The binder covers a mostly helical surface of a HEPN domain-containing protein from Pseudomonadota. This surface runs from the target's N-terminal helix, across a stretch of aromatic and polar side chains, to a charged region nearer the C-terminus. The binder is a 72-residue minibinder that lays two helices against it.

Target sequence: MKSNSLDNLVKIGQLKKESFSQDEFNGLVSSGKARLKDAEIDSLSPESRFDLAYNAAHALALAALRKCGYRSTHRYIVFQVLQQTTGLGPEIGRILSKCHDQRNLAEYEGHLEVNDQLLKELLLASKTLLKKVSS

Starting binder sequence: SEEELERYLEILKTAAEKIPAIEAELKVYRKIIGATPPGSPENKEARSTVEKLAATHMKYFDLFVATLQLAQ

Folding the sequences together gives this model.
């Protein structure tokens, strides 16, 4: 029986099968790459850079999932499955999960307080994802 | 084994259900944080609750990730 972790997630309703689309993949990678490039502009506020880098990481994580032939059922799942879709260590998904929570809190406070170390970790994670999905 | 896989799928399903439930609770308390004066007792209590829920959220993230690795 050939079964993998992602197929098991389909079985329990956390993912859906969907064939790879080269056009969709290219769009996600292009979007992530552009946002990450903008996030490296030092003159932007740390909050803007954080938001750009976070959305870049999400687009790239989604691209990796789609390349494997799956579609997400919710935004957070793409971070939970990164080891399976990219082979990267669990620390990448943990950083992105932490950033997800911080961004959600900022929605209600009206601004994002950005820890400098967290921004550095997010930028590194996003660059690592870009390299992995771009081959 | 088939029995081990069934246990891992059960854990994954539990974690997958807990994560959005925690996110829903976080939303409630984040709303209280945004609607109360900084430093007020209600604001401080909501922030403490958010910290506890975020820690629990990360624990279920870790459980999901670790269990998914085993369920291959």
């Amino acid at each position: 029986m050939k079964s993998n972790s992602l197929d098991n997630l389909v079985k329990i309703g956390q993912l859906k099968k969907e064939s790879f689309s080269q056009d969709e993949f290219n769009g996600l990678v292009s979007s992530g790459k552009a946002r990450l490039k903008d996030a490296e502009i030092d003159s932007l506020s740390p909050e803007s850079r954080f938001d750009l880098a976070y959305n870049a990481a999400h687009a790239l994580a989604l691209a990796a999932l789609r390349k494997c032939g799956y579609r997400s059922t919710h935004r957070y799942i793409v971070f939970q499955v990164l080891q399976q879709t990219t082979g990267l260590g669990p620390e990448i998904g943990r950083i992105l999960s932490k950033c997800h929570d911080q961004r959600n809190l900022a929605e209600y406070e009206g601004h994002l307080e950005v820890n400098d170390q967290l921004l550095k970790e997010l930028l590194l994670a996003s660059k690592t994802l870009l390299k992995k999905v771009s081959s | 084994s088939e029995e081990e896989l069934e246990r891992y799928l059960e854990i994954l399903k539990t974690a997958a259900e807990k994560i959005p439930a925690i996110e829903a609770e976080l939303k409630v308390y984040r709303k209280i944080i945004g609607a109360t004066p900084p430093g007020s007792p209600e604001n401080k209590e909501a922030r403490s609750t958010v910290e506890k829920l975020a820690a629990t959220h990360m624990k279920y993230f870790d459980l999901f990730v670790a269990t998914l690795q085993l369920a291959q």

All structures and binding effects described here come from computation, not measurement. Each variant is made from, and compared with, the best design so far, called the parent. Edited residues always belong to the binder.

The first variant combines Lys31 to Val, Arg47 to Gln, Asp62 to Glu and Leu68 to Asn. On the target, Lys31 rests on Tyr108, Arg47 and Asp62 form salt bridges with Glu109 and Arg94 respectively, and Leu68 nestles among Ser5, Leu9, Val81 and Gln84. Introduced together, these edits are a large predicted setback for binding. Val31 and Gln47 make no lasting contact, while Glu62 keeps its bridge. Asn68 touches the target's Leu9 and hydrogen-bonds to Gln84 but loses Ser5 and Val81. Lost packing and lost charge pairing may both contribute.

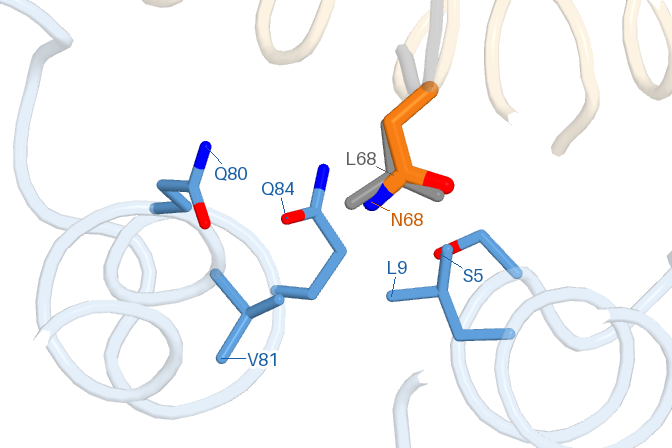
Leu68 to Asn near the target's Ser5, Leu9, Val81 and Gln84, with the old side chain gray, the new one orange and target residues blue. The close-ups each come from a single predicted structure, whose polar contacts are dashed; the text follows the consensus of the predictions, so the two can differ.

Glu23 to Ala shortens a first-helix residue that only grazes the target's Tyr76 and His100. This edit greatly weakens predicted binding. The variant finds no reliable placement on the target, which such light contacts do not explain.

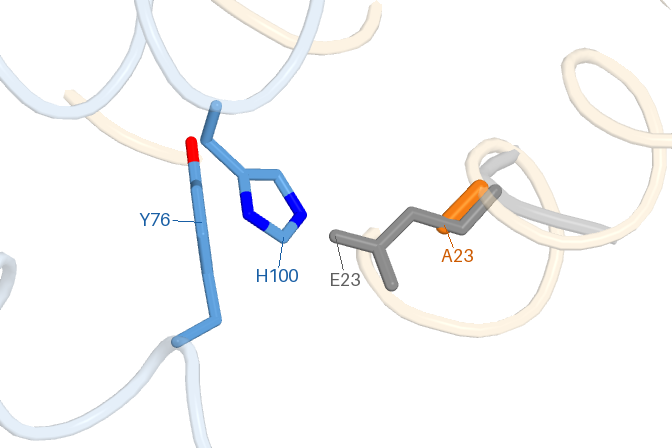
Glu23 to Ala, overlaid on the parent's pose, near the target's Tyr76 and His100.

Leu68 to Tyr alters the second-helix residue lodged among the target's Ser5, Leu9, Val81 and Gln84. Adding this edit should make binding much weaker. No dependable complex emerges. With the earlier asparagine, this suggests a partly nonpolar niche that suits leucine better than either a bulky ring or a small polar group.

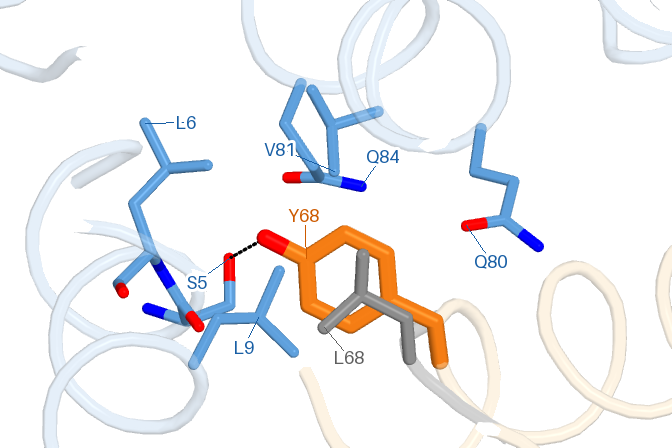
Leu68 to Tyr near the target's Ser5, Leu9, Val81 and Gln84.

Leu12 to Tyr, Ile19 to Ser, Met58 to Ser and Phe61 to Tyr come together. Leu12 brushes the target's Leu9 and Ile12, and Ile19 lies on its Tyr76. Met58 covers the target's Arg94, Ser97 and Lys98, while Phe61 sits among Tyr76, Phe79, Gln80, Gly93, Arg94 and Ser97. Should these edits be made, recognition is expected to deteriorate sharply. The binder's position becomes uncertain. All four add a hydroxyl to a nonpolar position, which may be costly to bury, but none can be singled out.

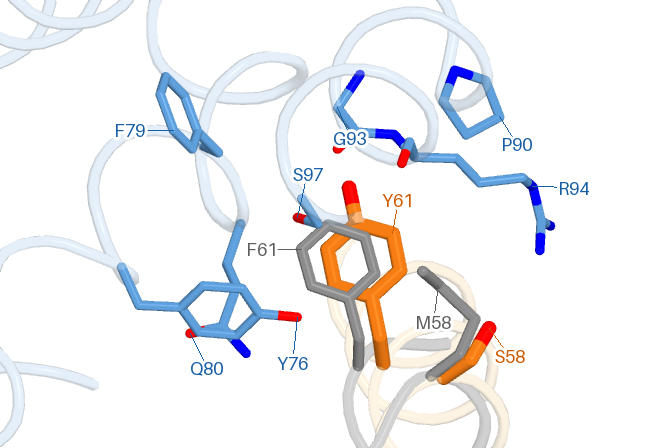
Phe61 to Tyr and Met58 to Ser near the target's Tyr76, Phe79, Gln80, Arg94 and Ser97.

Gly34 to Ala adds a methyl group where the binder just reaches the target's Tyr108. Introduced into the parent, it is a predicted setback. Alanine touches Tyr108 just as lightly. Elsewhere, the target's Asp101 loses its salt bridge to the binder's Arg30 and lies close to the binder's Glu23, though these shifts need not be the cause.

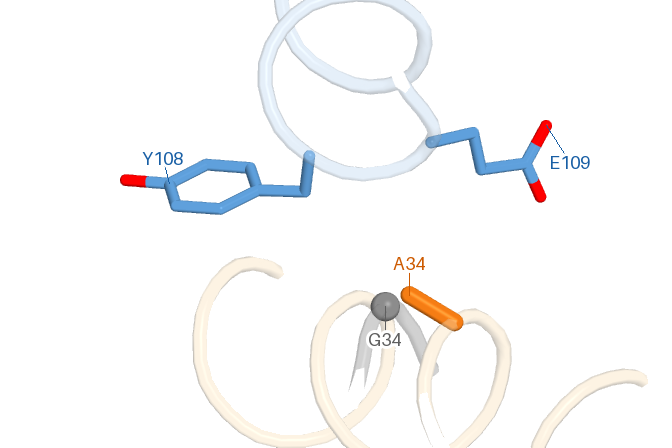
Gly34 to Ala near the target's Tyr108 and Glu109.

Ala16 to Arg replaces a small first-helix residue resting on the target's Gln14. The edit weakens modelled binding. Arginine keeps that contact and the binder's Glu23 gains a hydrogen bond to His100, but its Phe64 leaves the target's Ile77 and its Gln69 loses a bond to Gln84. The long side chain may nudge the binder out of its seat.

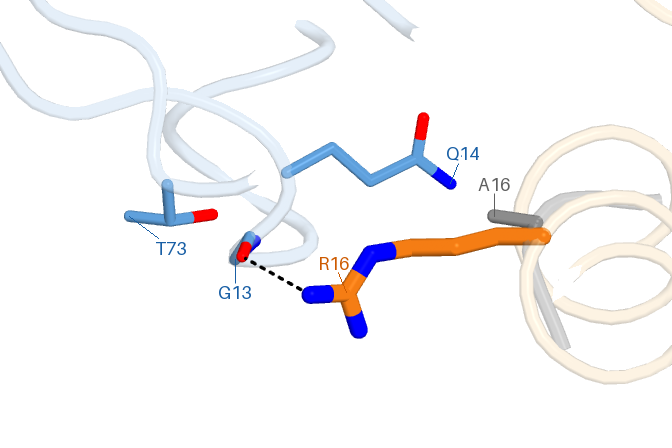
Ala16 to Arg near the target's Gly13, Gln14 and Thr73.

Leu12 to Lys puts a charge on a residue in glancing contact with the target's Leu9 and Ile12. Adding it should make binding far weaker. The model cannot place the variant with confidence. Leucine may help complete a nonpolar patch or support the binder's own fold, although its target contacts alone do not account for the loss.

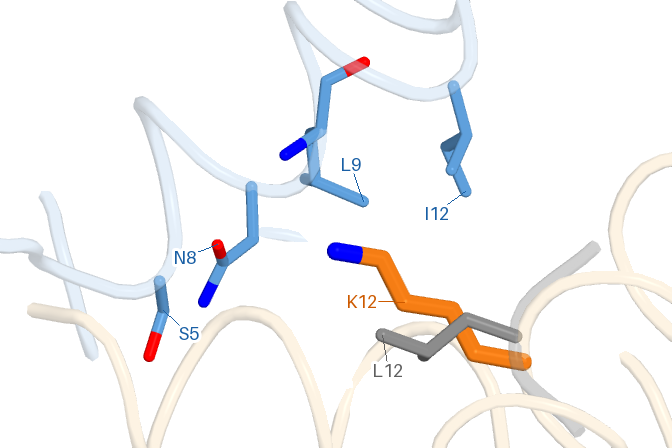
Leu12 to Lys, overlaid on the parent's pose, near the target's Asn8, Leu9 and Ile12.

Phe61 to Thr removes the ring that lies between the target's Tyr76, Phe79 and Gln80 on one side and Gly93, Arg94 and Ser97 on the other. Should this edit be made, predicted recognition deteriorates severely. No convincing binding mode remains. Threonine is probably too small and polar to fill the hollow that the side-chain-free Gly93 helps to form.

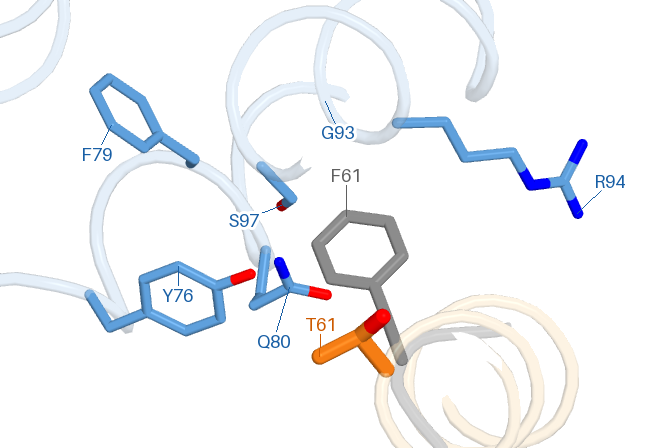
Phe61 to Thr near the target's Tyr76, Phe79, Gln80, Gly93, Arg94 and Ser97.

Arg30 to Tyr changes a first-helix residue that forms a salt bridge with the target's Asp101, hydrogen-bonds to its backbone, and lies along Asn104, Leu105 and Tyr108. Introduced into the binder, it is a predicted improvement, and the variant becomes the parent. Tyrosine gives up the bridge but keeps the other contacts. The binder's Ile33 gains packing on Leu105, and its Glu23 bonds to His100 despite sitting near the like-charged Asp101. A rigid ring plausibly suits the leucine and tyrosine surface better than a flexible, charged chain.

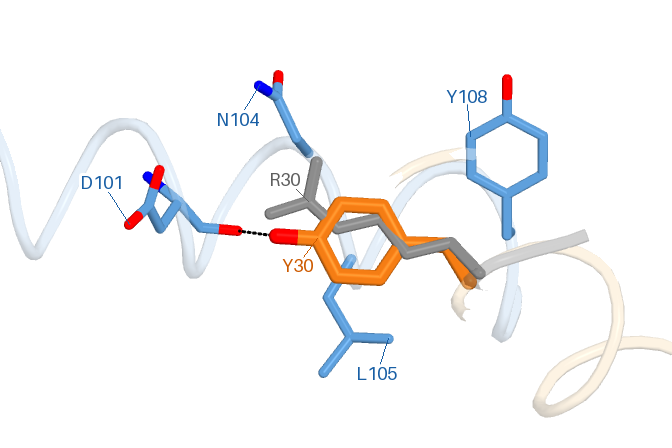
Arg30 to Tyr near the target's Asp101, Asn104, Leu105 and Tyr108.

The next variant carries Leu9 to Ile, Ile19 to Thr, Pro38 to Arg and Ala54 to Glu. The binder's Leu9 and Ile19 touch the target's Asn8 and Tyr76 respectively, Ala54 skims Asp101, and Pro38, in the loop between the helices, has no stable partner. The set strengthens predicted binding, and all four edits pass into the new parent. Ile9 and Thr19 keep the same partners, Arg38 forms salt bridges with the target's Glu109 and Glu113, and Glu54 presses against Asp101 despite their shared charge. The new bridges are an attractive explanation, but no edit is tested alone.

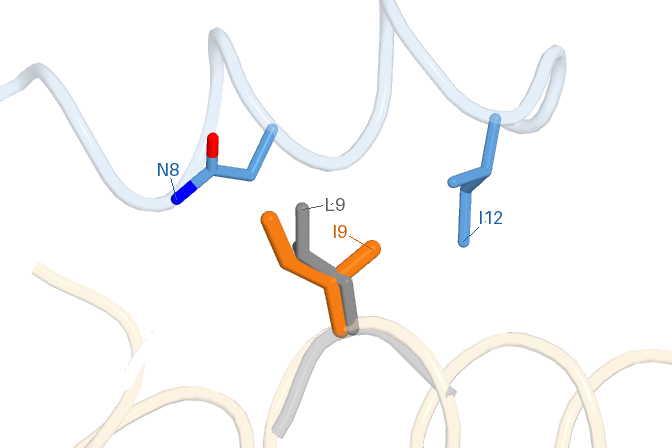
Leu9 to Ile near the target's Asn8 and Ile12.

Ala66 to Lys falls at a second-helix position with no persistent target contact. Adding it should leave binding about the same, and the parent is retained. Lysine finds no partner either, so its charge probably stays in solvent.

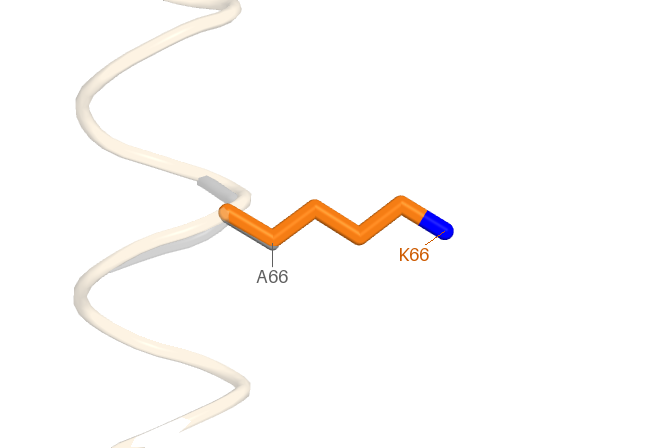
Ala66 to Lys, with no target residue near enough to be drawn.

Leu12 to Ile, Glu23 to Gly, Ser48 to Ala and His57 to Lys are made together. Leu12 grazes the target's Leu9 and Ile12, Glu23 bonds to His100, and Ser48 has no steady partner. His57 packs against the target's Tyr76 and hydrogen-bonds to both it and Asp101. With these edits, recognition is expected to deteriorate greatly. Positions 12 and 48 behave as before, but Gly23 loses contact, and Lys57 trades the hydrogen bonds for a salt bridge to Asp101. The binder's Tyr30 also loses its bond to the target backbone. A disrupted polar network, or glycine loosening the helix, could be responsible.

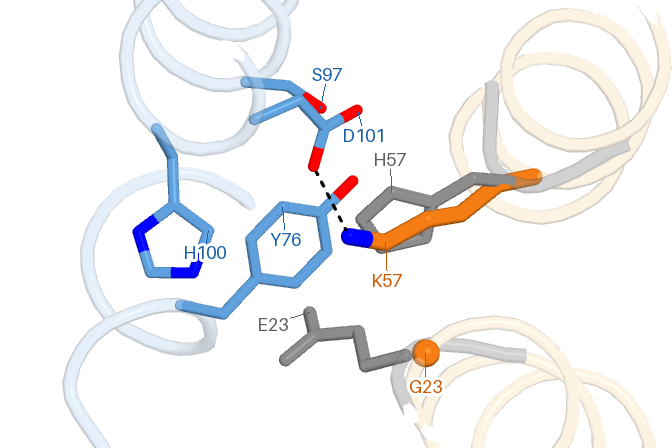
His57 to Lys and Glu23 to Gly near the target's Tyr76, His100 and Asp101.

Another variant joins Leu5 to Asp, Met58 to Tyr, Phe61 to His and Ala71 to Leu. Leu5 brushes the target's Asn8, Met58 lies on Arg94 and Lys98, Phe61 fills its hollow, and Ala71 makes backbone hydrogen bonds with Ser5 and Asn8. Introduced together, they are a major predicted setback. Asp5 loses contact, Leu71 loses the bonds, and Tyr58 leaves Arg94 while bonding to Asp101. His61 bonds to the target's Tyr76 but no longer packs against Phe79, Gly93 or Arg94. The new polar contacts apparently cannot repay what is lost.

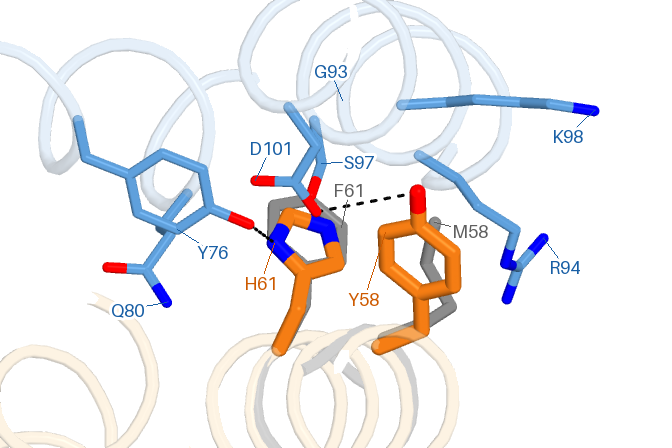
Phe61 to His and Met58 to Tyr near the target's Tyr76, Gln80, Arg94, Lys98 and Asp101.

Lys31 to Phe, Ile33 to Thr, Arg38 to Met and Arg47 to Thr cluster around the binder's loop. Lys31 now only skims the target's Tyr108, Ile33 rests on Leu105 and Glu109, and both arginines pair with Glu109, Arg38 also reaching Glu113. This combination greatly weakens predicted binding. The variant has no well-defined pose. Stripping three positive charges from beside an acidic patch is a likely reason, though the smaller, polar Thr33 may also matter.

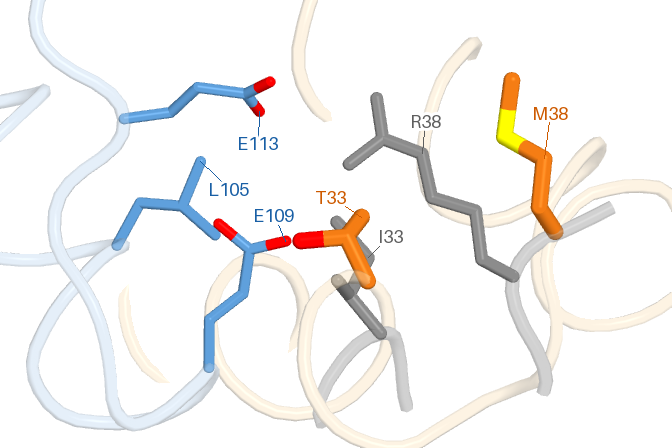
Arg38 to Met and Ile33 to Thr, overlaid on the parent's pose, near the target's Leu105, Glu109 and Glu113.

Gln69 to Ala trims a second-helix residue that touches the target's Gln83 and hydrogen-bonds to Gln84. Adding it should make little difference to binding, and the parent stands. Alanine scarcely reaches either glutamine. The bond seems dispensable, perhaps because water replaces it readily, so its loss in other variants is a poor explanation for their outcomes.

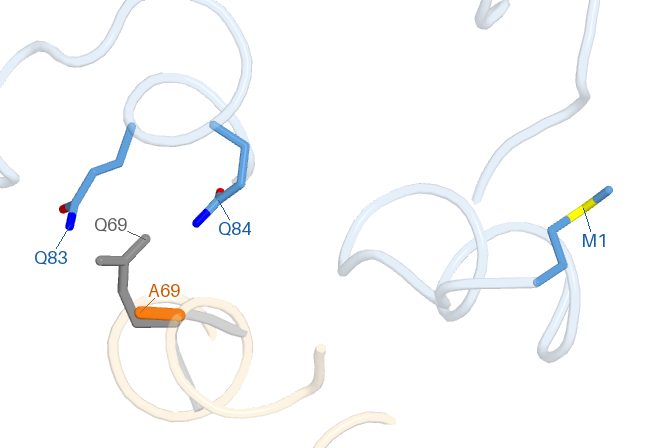
Gln69 to Ala near the target's Gln83 and Gln84.

Lys31 to Arg, Glu54 to Ile, Leu70 to Lys and Ala71 to Arg form the next set. Lys31 lightly touches the target's Tyr108, Glu54 abuts Asp101, Leu70 has no regular partner, and Ala71 bonds through the backbone with Ser5 and Asn8. Should they be made, predicted recognition deteriorates sharply. Arg31 settles onto Tyr108 and Ile54 packs on Asp101 without repulsion, but neither Lys70 nor Arg71 holds the target. As with leucine, a larger residue at 71 accompanies loss of the backbone bonds, which may release this end of the binder.

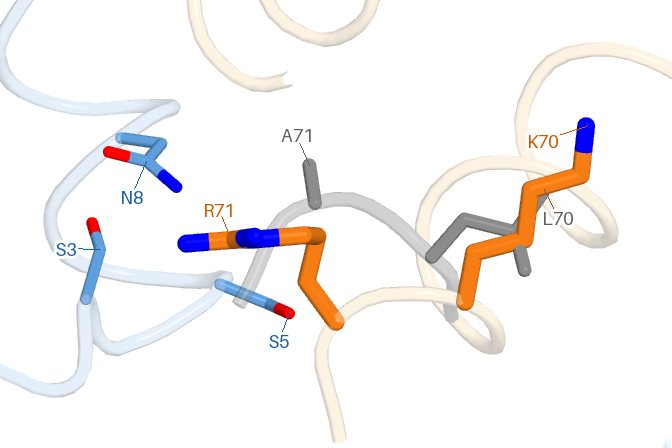
Ala71 to Arg and Leu70 to Lys near the target's Ser3, Ser5 and Asn8.

Leu12 to Thr, Lys13 to Leu, Glu54 to Lys and Phe61 to Ile follow. The binder's Leu12 and Lys13 meet the target's Ile12, the former only faintly, while Glu54 lies against Asp101 and Phe61 occupies the hollow. Introduced into the parent, these edits are a large predicted setback. Leu13 keeps its contact, but Thr12 and Lys54 have none that last, and Ile61 merely grazes the target's Gln80 and Ser97. Nonpolar character alone seems insufficient at 61, although the accompanying edits may share the cost.

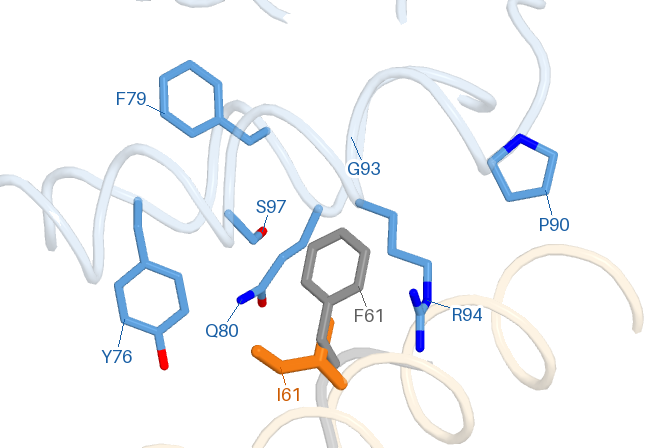
Phe61 to Ile near the target's Tyr76, Phe79, Gln80, Arg94 and Ser97.

Glu23 to Asp, Lys27 to Ala and Lys31 to Phe accompany Phe61 to His in another variant. Glu23 bonds to the target's His100, Lys27 rests on Tyr108, Lys31 brushes it, and Phe61 spans the hollow. The group greatly weakens modelled binding. The shorter Asp23 loses His100 and lies near the target's negative Asp101, while Ala27 and Phe31 hardly touch Tyr108. His61 bonds to the target's Ser97 but gives up packing on Tyr76, Phe79 and Gly93, again suggesting that a smaller, polar ring fits poorly.

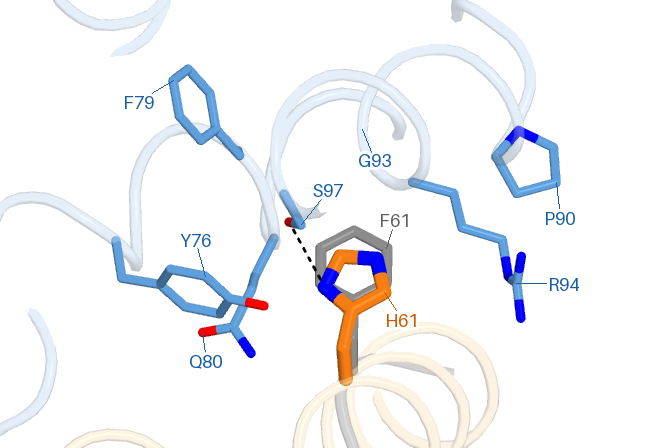
Phe61 to His near the target's Tyr76, Phe79, Gln80, Arg94 and Ser97.

Glu23 to Lys reverses the charge of the residue bonded to the target's His100. Adding it should make binding much weaker. Lysine exchanges that bond for packing on the target's Tyr76 and a salt bridge with Asp101, while the binder's Glu54 leaves Asp101 and its Ala71 loses the bond to Asn8. Since alanine also fares badly, as do sets containing glycine or aspartate, glutamate's length and charge may both matter.

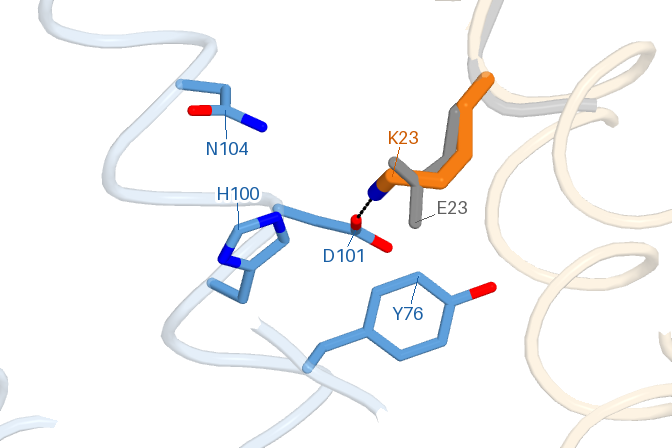
Glu23 to Lys near the target's Tyr76, His100, Asp101 and Asn104.

The best design overall carries Arg30 to Tyr together with Leu9 to Ile, Ile19 to Thr, Pro38 to Arg and Ala54 to Glu. It is predicted to bind far better than the starting design, with a confidently modelled interface.

Final binder sequence: SEEELERYIEILKTAAEKTPAIEAELKVYYKIIGATPRGSPENKEARSTVEKLEATHMKYFDLFVATLQLAQ

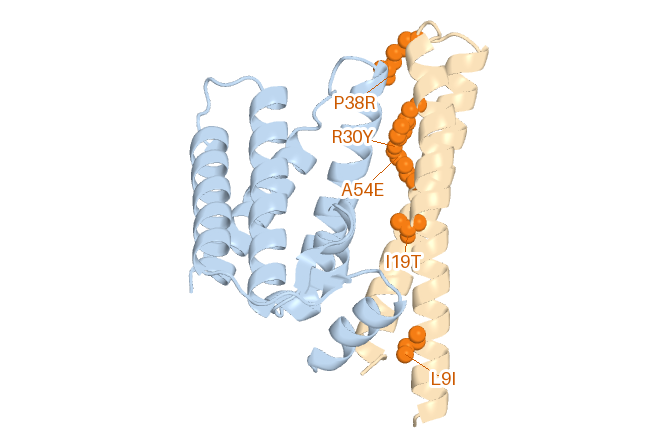
The whole final complex, with the target pale blue, the binder pale orange and side chains that differ from the start as orange spheres.

For this target, the predictions favor phenylalanine at binder position 61, in the hollow beside the target's Tyr76 and Phe79, and leucine at 68, against its Leu9 and Val81. They favor tyrosine at 30, along the target's Leu105 and Tyr108, and glutamate at 23, near His100. Leu12, Ala16 and Gly34 of the binder are best kept despite their modest contacts. On evidence from combined edits only, the predictions also favor arginines at 38 and 47 facing the target's acidic patch, histidine at 57 between its Tyr76 and Asp101, and alanine at 71. Positions 66 and 69 tolerate the changes tried. The predictions disfavor smaller or more polar residues at 61, a bulky ring at 68 and a charge at 12, and they give no support to chasing a salt bridge with the target's Asp101 at the expense of existing contacts.